# A nanobody against ribosome-binding factor A

Target, ribosome-binding factor A from Bacillota: MNKTDRIQSEIMKRLSVLIKDSVRDPRVVGCIIGITDVKVDSELSRALISVSVYGGDGEQAVQGLNHSAGFLRSRLKELIDMRTMPALVFVLDRGAEYAAEIEAIIKSIRKDS

Starting nanobody, numbered sequentially along the chain: QVQLQESGGGLVMTGGSLRLSCAVSGRTDSLFSMAWFRQAPGKEREFVSGMNVIAERTYSADSVKDRFTISRDKTKNTVYLQMNSLKPEDTAVYYCAANSKPHPYISVRPEEYDYWGQGTQVTVSS

This is the structural model for those sequences.
């Protein structure tokens, strides 16, 4: 297991709890937030946090999470012993990682018809 | 906030190679994805190859996936398109594009990209 995989797993675990317990942004409160993926770049500068949102407006919830990102990063620094905590970037997970490729395939089929 | 400048275009024979460069300046820490598009005369701008700069994943259109490779040099703030086995149908103006909005995927839709370069011409002769 490489260091990046371990860091991604630890962020996912801790951040899931922090969002549930500590985020009070009105756009997030009342939603059920699931973290579906964490990708940290090779320089540990940014972490891309993919989330699923139930029971509310997904885009608004992600805006609230990104508004809370600095707070969440500071809390993660207290829980995970690392020299550099990446900045957190939240994105809405609407489906498969190939969403762009799926759109291209659909456009190709429609043009043929 | 972000400026993109393409270079490396030119005239090349069928089967040849070119490497396009896209120099990125300004608020480069705000970018989430980079892509190359191309536009031949009388055609719509089409996606060529792209990358998510945080997840460090790439995706290329089927027509070029075995011949073109996108890459990035963070220290030079430059994105490249290595084009091999060039064909006359690859003749187009090639554009570098960037997106500063967070998203998990690489979009093939030009309207989702915030920043554009002015383009560099690639001409592949028989």
């Amino acid at each position: 297991m490489n260091k990046t995989d371990r860091i991604q797993s630890e962020i996912m675990k801790r951040l899931s709890v922090l969002i549930k317990d500590s985020v009070r942004d009105p756009r997030v409160v009342g939603c059920i937030i699931g973290i579906t993926d964490v990708k940290v770049d090779s320089e540990l500068s940014r972490a891309l946090i993919s989330v699923s949102v139930y029971g509310g407006d997904g885009e608004q919830a992600v805006q609230g999470l990104n508004h809370s990102a600095g707070f969440l990063r500071s809390r993660l620094k207290e829980l995970i012993d690392m020299r550099t905590m990446p900045a957190l970037v939240f994105v809405l997970d609407r489906g498969a990682e190939y969403a762009a490729e799926i759109e291209a395939i659909i456009k190709s089929i429609r043009k043929d018809s | 906030q972000v400026q993109l400048q393409e270079s490396g275009g030119g005239l090349v024979m069928t089967g040849g190679s070119l490497r396009l460069s896209c120099a990125v300046s300004g608020r480069t820490d705000s970018l989430f994805s980079m892509a190359w598009f191309r536009q031949a005369p009388g055609k719509e701008r089409e996606f060529v190859s792209g990358m998510n700069v945080i997840a460090e994943r790439t995706y290329s259109a089927d027509s070029v996936k075995d011949r073109f490779t996108i890459s990035r040099d963070k220290t030079k703030n430059t994105v490249y398109l290595q084009m091999n086995s060039l064909k006359p149908e690859d003749t187009a103006v090639y554009y570098c594009a960037a997106n500063s909005k967070p998203h998990p995927y690489i979009s093939v839709r030009p309207e989702e990209y915030d920043y554009w370069g002015q383009g560099t011409q690639v001409t592949v002769s028989s």

All structures and binding outcomes here are computed predictions rather than measurements.

## The three binding loops

Problem 1. Is the nanobody likely to gain or lose affinity with E56F, in CDR2?

Solution. Likely neither; predicted affinity holds. The starting design has no reliable pose, and F56 only grazes target S42. The starting design remains the template, the best design so far, on which the next round builds.

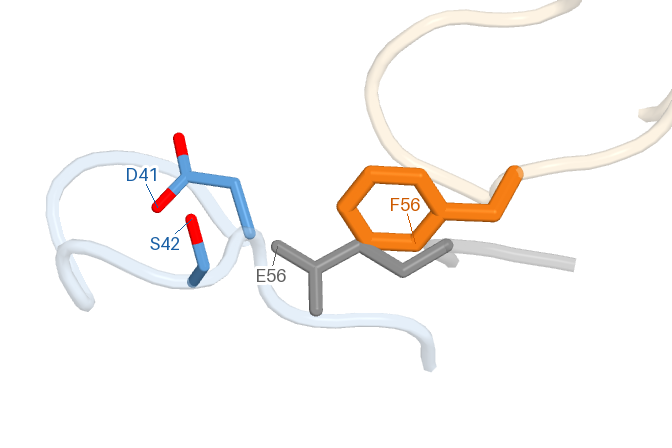
E56F beside target D41 and S42, with the old side chain gray, the new one orange and target residues blue. Dashes in these pictures mark polar contacts in a single prediction; the text follows the consensus of the predictions, so the two can differ.

Problem 2. How does S107P, in CDR3, alter recognition of the target?

Solution. Predicted recognition improves, and S107P joins the template. A pose emerges, although P107 makes no consistent target contact. Proline restricts the backbone, so it may steady the loop in a useful shape.

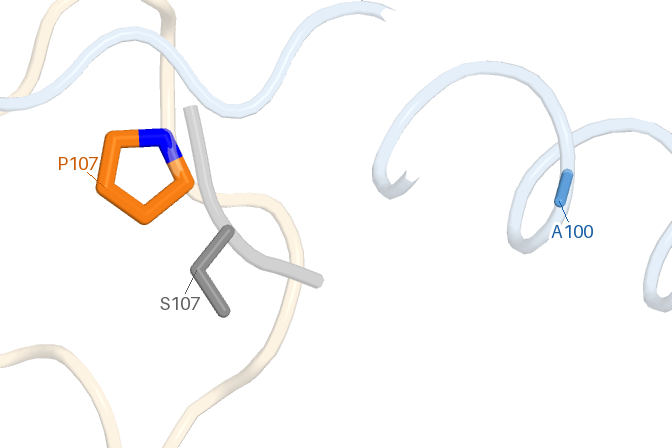
S107P with target A100.

Problem 3. Claim: F32W, in CDR1, makes a better binder than the template. Agree or disagree?

Solution. Disagree; it is predicted to bind far worse. F32 rests against target V89, whereas the variant has no dependable pose. The larger ring may be hard to accommodate in this template.

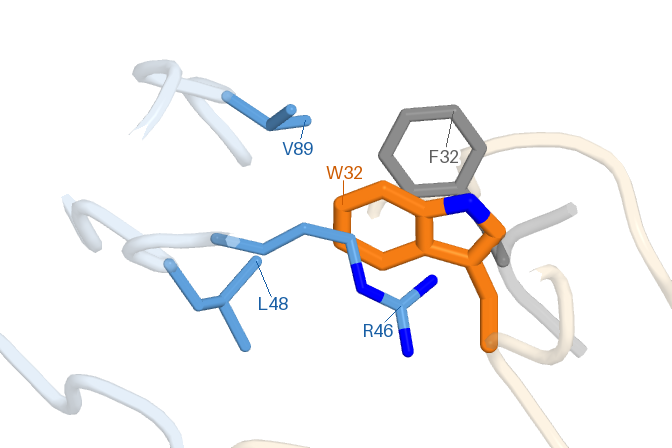
F32W with target R46, L48 and V89.

Problem 4. Would you expect A55W+E56N+R57D+P104Y to loosen the binder's hold?

Solution. Yes, the modelled hold loosens greatly. In the template's CDR2, A55 meets target K39, E56 hydrogen-bonds to target S42, and R57 forms a salt bridge with target D37. CDR3's P104 lies against target V91. The variant has no reliable pose. D57 may repel target D37, but this round cannot separate the mutations.

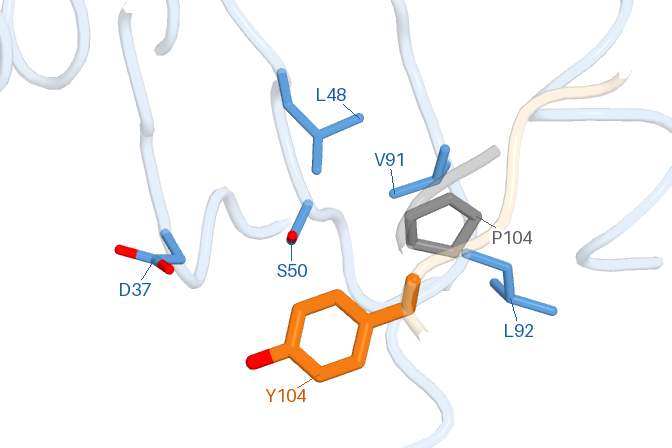
P104Y with target D37, L48, S50, V91 and L92.

## CDR1 near target R46

Problem 5. Assess whether F32Y is likely to gain or lose affinity.

Solution. Predicted affinity stays about level, so the template keeps F32. Tyrosine preserves the contact with target V89 and also reaches target R46. A similar aromatic ring seems tolerated, though the added contact brings no clear benefit.

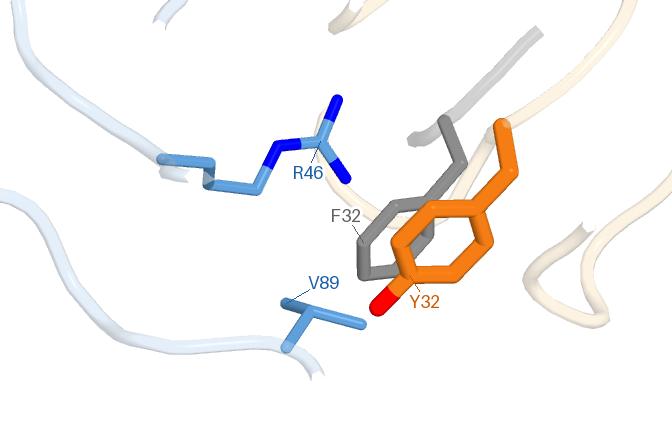
F32Y with target R46 and V89.

Problem 6. How does D29G alter recognition?

Solution. Modelled recognition is essentially unchanged, and D29 stays. The pose shifts, but both residues make a backbone hydrogen bond to target R46, which probably explains why the side chain is dispensable.

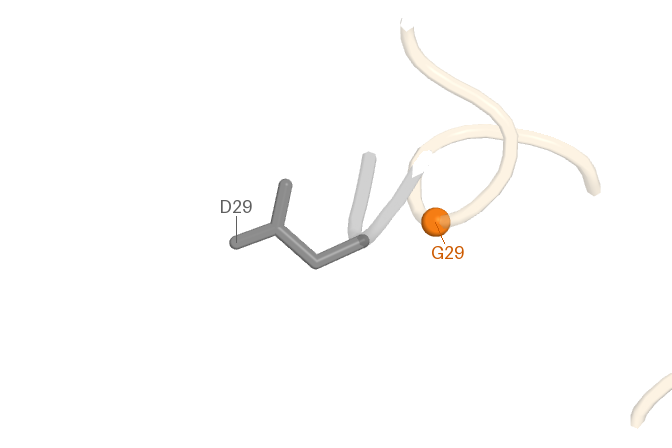
D29G, with no target residue near enough to draw.

## CDR3 and its neighbouring loops

Problem 7. Claim: Y105H, in CDR3, improves on the template. Agree or disagree?

Solution. Agree; it is predicted to bind better and is carried forward. Y105 only brushes target D93, and H105 has no stable contact in this model. The pose shifts and binder E56 settles against target S42, so the smaller ring may help indirectly.

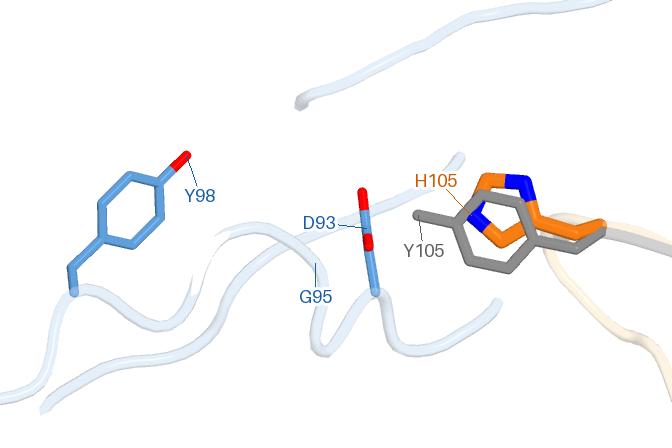
Y105H with target D93, G95 and Y98.

Problem 8. Would you expect F32E+I54V+P102I+P104T to loosen the hold?

Solution. Yes, the predicted loss is large. The template's F32, P102 and P104 cover target V89 and V91, while I54 lies against target R46, A47 and L48. No dependable pose survives. Charged or polar groups may suit these largely nonpolar strand contacts poorly, though no single mutation can be blamed.

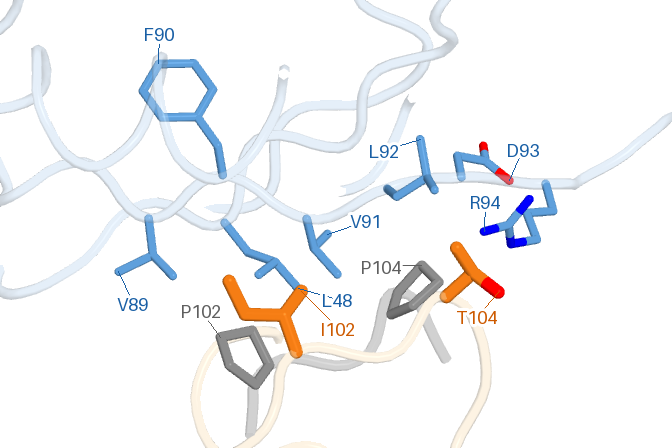
P104T+P102I laid onto the earlier design's pose, with target residues including L48, V89 and V91.

Problem 9. Is N52V+I54M+P102A+P104I likely to gain or lose affinity?

Solution. It is predicted to lose a great deal. N52 only skims target L48, but I54 and both prolines sit against the target's strands, and the variant has no reliable pose. All the replacements are nonpolar, suggesting that shape and loop stiffness matter as well as hydrophobicity.

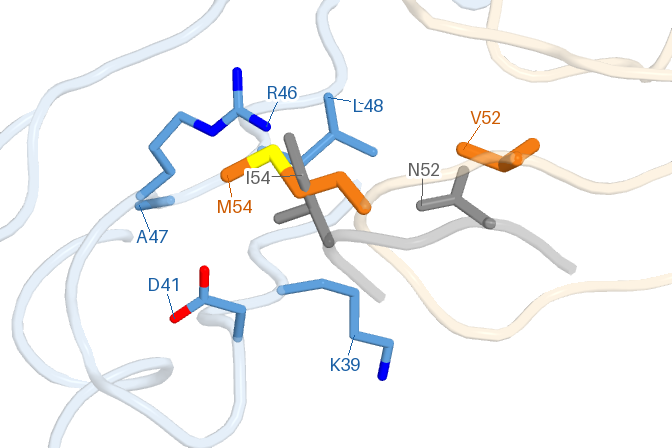
I54M+N52V with target K39, D41, R46, A47 and L48.

Problem 10. How does the binder's I106L alter recognition?

Solution. Computed recognition improves, and L106 enters the template. Isoleucine has no lasting contact, whereas leucine lightly touches target I102. Binder framework residue D62 now meets target I106, although binder E112 approaches the like-charged target E101. Leucine's different branching may seat the binder better along this helix.

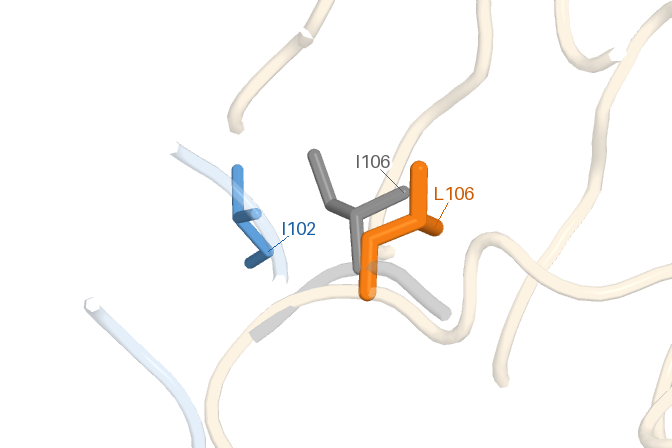
I106L with target I102, the old binder laid onto the new pose.

Problem 11. Claim: F32D+E56I+H105F+R109H binds better than the template. Agree or disagree?

Solution. Disagree; predicted binding is far worse, with no dependable pose. In the template, F32 covers target V89, E56 hydrogen-bonds to target S42, H105 now rests on target Y98 and I102, and R109 pairs with target E101. Removing those polar partners while placing a charge beside valine plausibly hurts, but the individual costs are unknown.

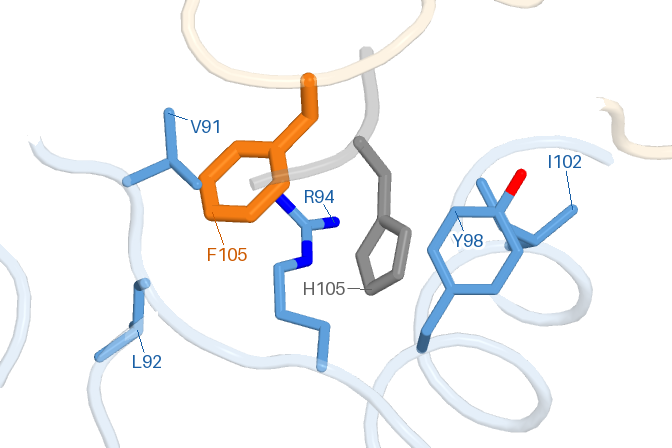
H105F with target V91, L92, R94, Y98 and I102.

## The target's strands and adjoining helix

Problem 12. Would you expect F32W to loosen the current template's hold?

Solution. Yes, the modelled hold loosens, though less severely than in round 3. W32 reaches beyond target V89 to R46 and L48. However, binder I54 leaves target A47, and binder E56 loses its contact with target D41 and its hydrogen bond to the target S42 backbone. The bulkier ring appears to gain contacts at CDR2's expense.

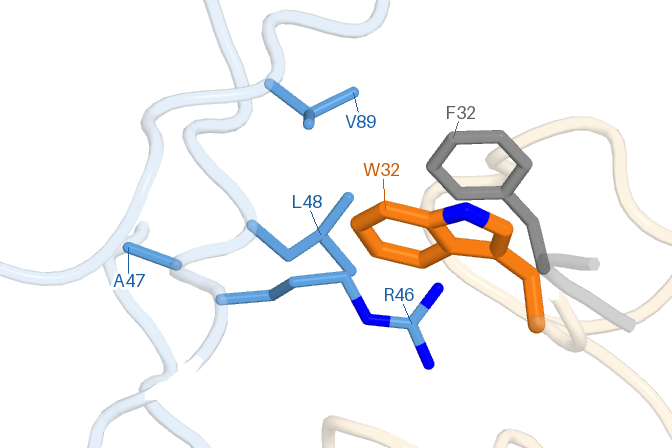
F32W with target R46, A47, L48 and V89.

Problem 13. Assess whether F32W+N52D+V53L+V108L is likely to gain or lose affinity.

Solution. It is predicted to gain affinity and becomes the template. W32 again covers target R46, L48 and V89, while position 52 trades a glancing contact with target L48 for a salt bridge to target K39. Position 53 gives up faint contacts with target D41 and R46, and position 108 eases away from target I105.

The pose shifts: binder I54 moves from target R46 and A47 to K39, V40 and D41, and binder E46 leaves target I109. This reseating of CDR2 may accommodate tryptophan, but the gain belongs to the combination.

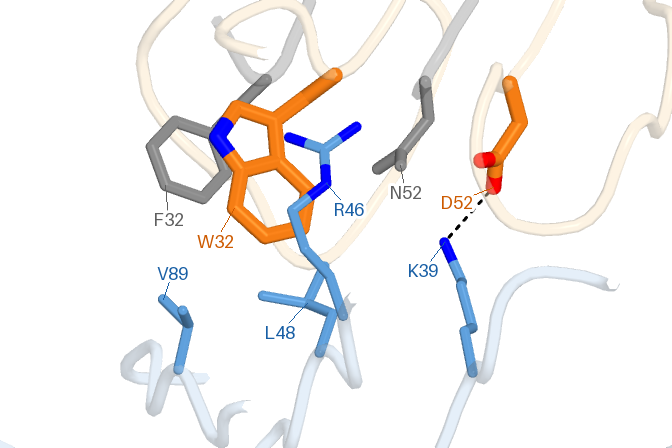
F32W+N52D with target K39, R46, L48 and V89.

Problem 14. How does D52N alter recognition?

Solution. Predicted recognition worsens sharply. Asparagine is similar in size but neutral, so it cannot keep the salt bridge to target K39, and no reliable pose remains. This isolates D52 as important in the present template. Earlier templates dock with N52, so the need for its charge seems to depend on the accompanying mutations.

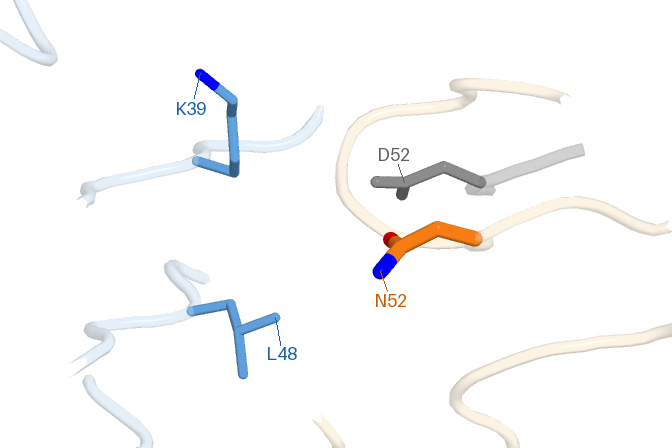
D52N with target K39 and L48.

Problem 15. Claim: L31F, in CDR1, makes a better binder. Agree or disagree?

Solution. Disagree; predicted binding is about equal, and L31 stays. Either residue makes a backbone hydrogen bond to target R46, so the side-chain swap probably matters little.

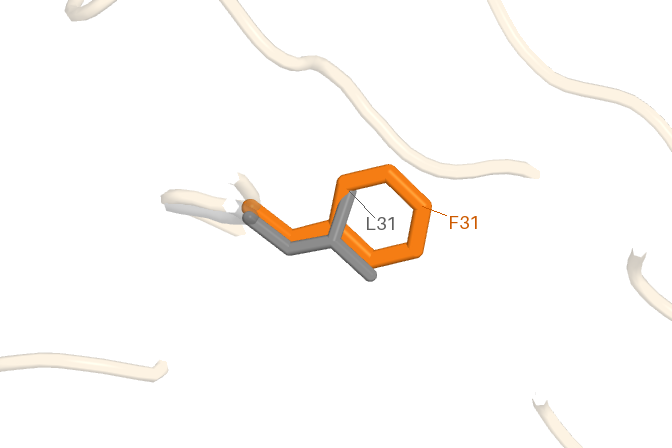
L31F, with no target residue near enough to draw.

Problem 16. Would you expect S30W+H103A+L106I+E112Y to loosen the hold?

Solution. Yes, the computed hold is far looser. Position 30 still only brushes target R46. H103's packing against target Y98 gives way to faint contacts with target L48 and V91, and binder residue 106 loses touch with target I102. Y112 removes the like-charge pairing with target E101.

In the shifted pose, binder P102 moves from target L48 to V91 and P104 gains a backbone hydrogen bond to target K39. Framework F47 leaves target I105, and D62 loses its backbone bond to target I106. Losses along the helix may outweigh any electrostatic relief.

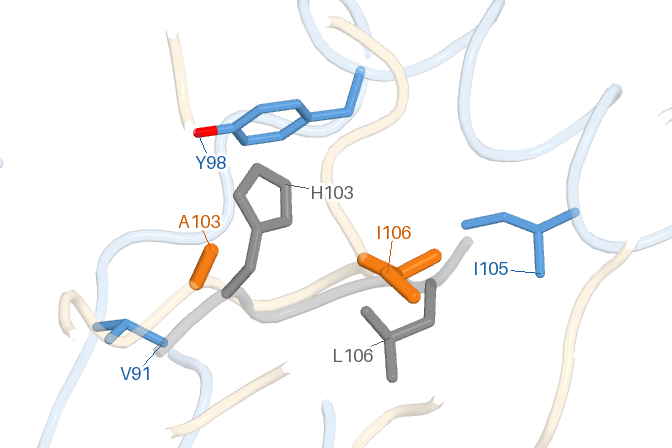
H103A+L106I with target V91, Y98 and I105.

Problem 17. Is D52N+Y59T+L108I+R109E likely to gain or lose affinity?

Solution. A large loss is predicted, with no dependable pose. Y59 and L108 only graze target I106 and I105, respectively, but D52 and R109 form salt bridges to target K39 and E101. E109 may repel its acidic neighbour, although round 14 shows that D52N alone could account for the result.

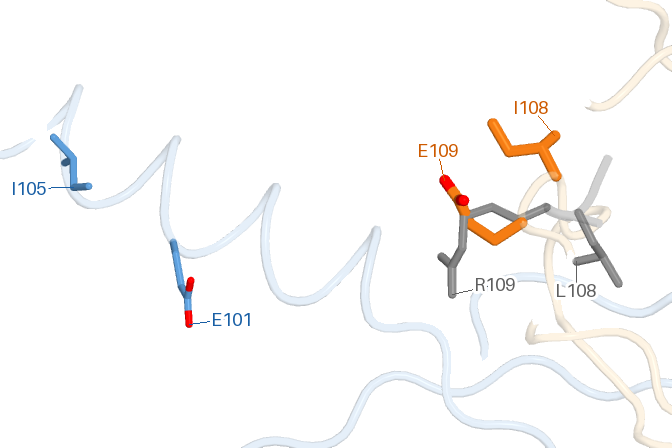
R109E+L108I with target E101 and I105.

## The whole interface

The best design comes from round 13 and carries F32W+N52D+V53L+Y105H+I106L+S107P+V108L. It is predicted to bind far better than the start, with a confidently modelled interface.

Final nanobody: QVQLQESGGGLVMTGGSLRLSCAVSGRTDSLWSMAWFRQAPGKEREFVSGMDLIAERTYSADSVKDRFTISRDKTKNTVYLQMNSLKPEDTAVYYCAANSKPHPHLPLRPEEYDYWGQGTQVTVSS

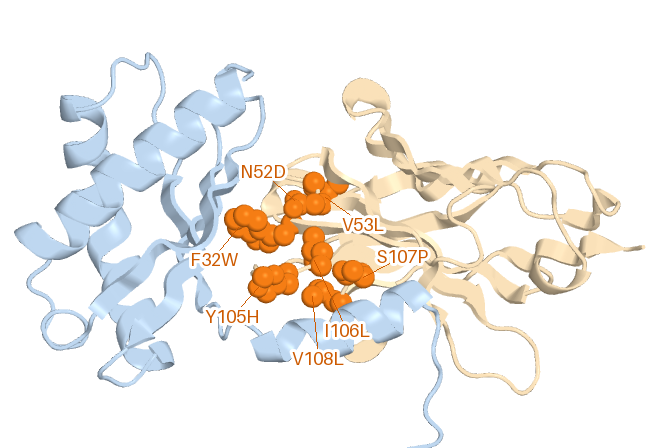
The final complex, with the target pale blue, the binder pale orange and side chains differing from the start as orange spheres.

On the target's strands, the predictions favor shaped, nonpolar packing: an aromatic residue at binder position 32 and prolines at 102 and 104, together covering target L48, V89 and V91. Tryptophan at 32 is favored only in the combination that includes D52, whose negative charge pairs with target K39 while binder I54 packs alongside. Binder positions 29 and 31 make backbone bonds and tolerate the replacements tried.

Along the helix, they favor binder H103 and H105 against target Y98, P107 against target I105 and I106, and positive R109 opposite target E101. Leucine is preferred to isoleucine at binder position 106, and framework F47 and D62 add contacts.

The predictions argue against neutralising D52 in this design or introducing W32 alone. Less certainly, because these mutations come only in groups, they also disfavor acidic residues at binder position 32, replacing P102 or P104, and removing the H103 or R109 contacts.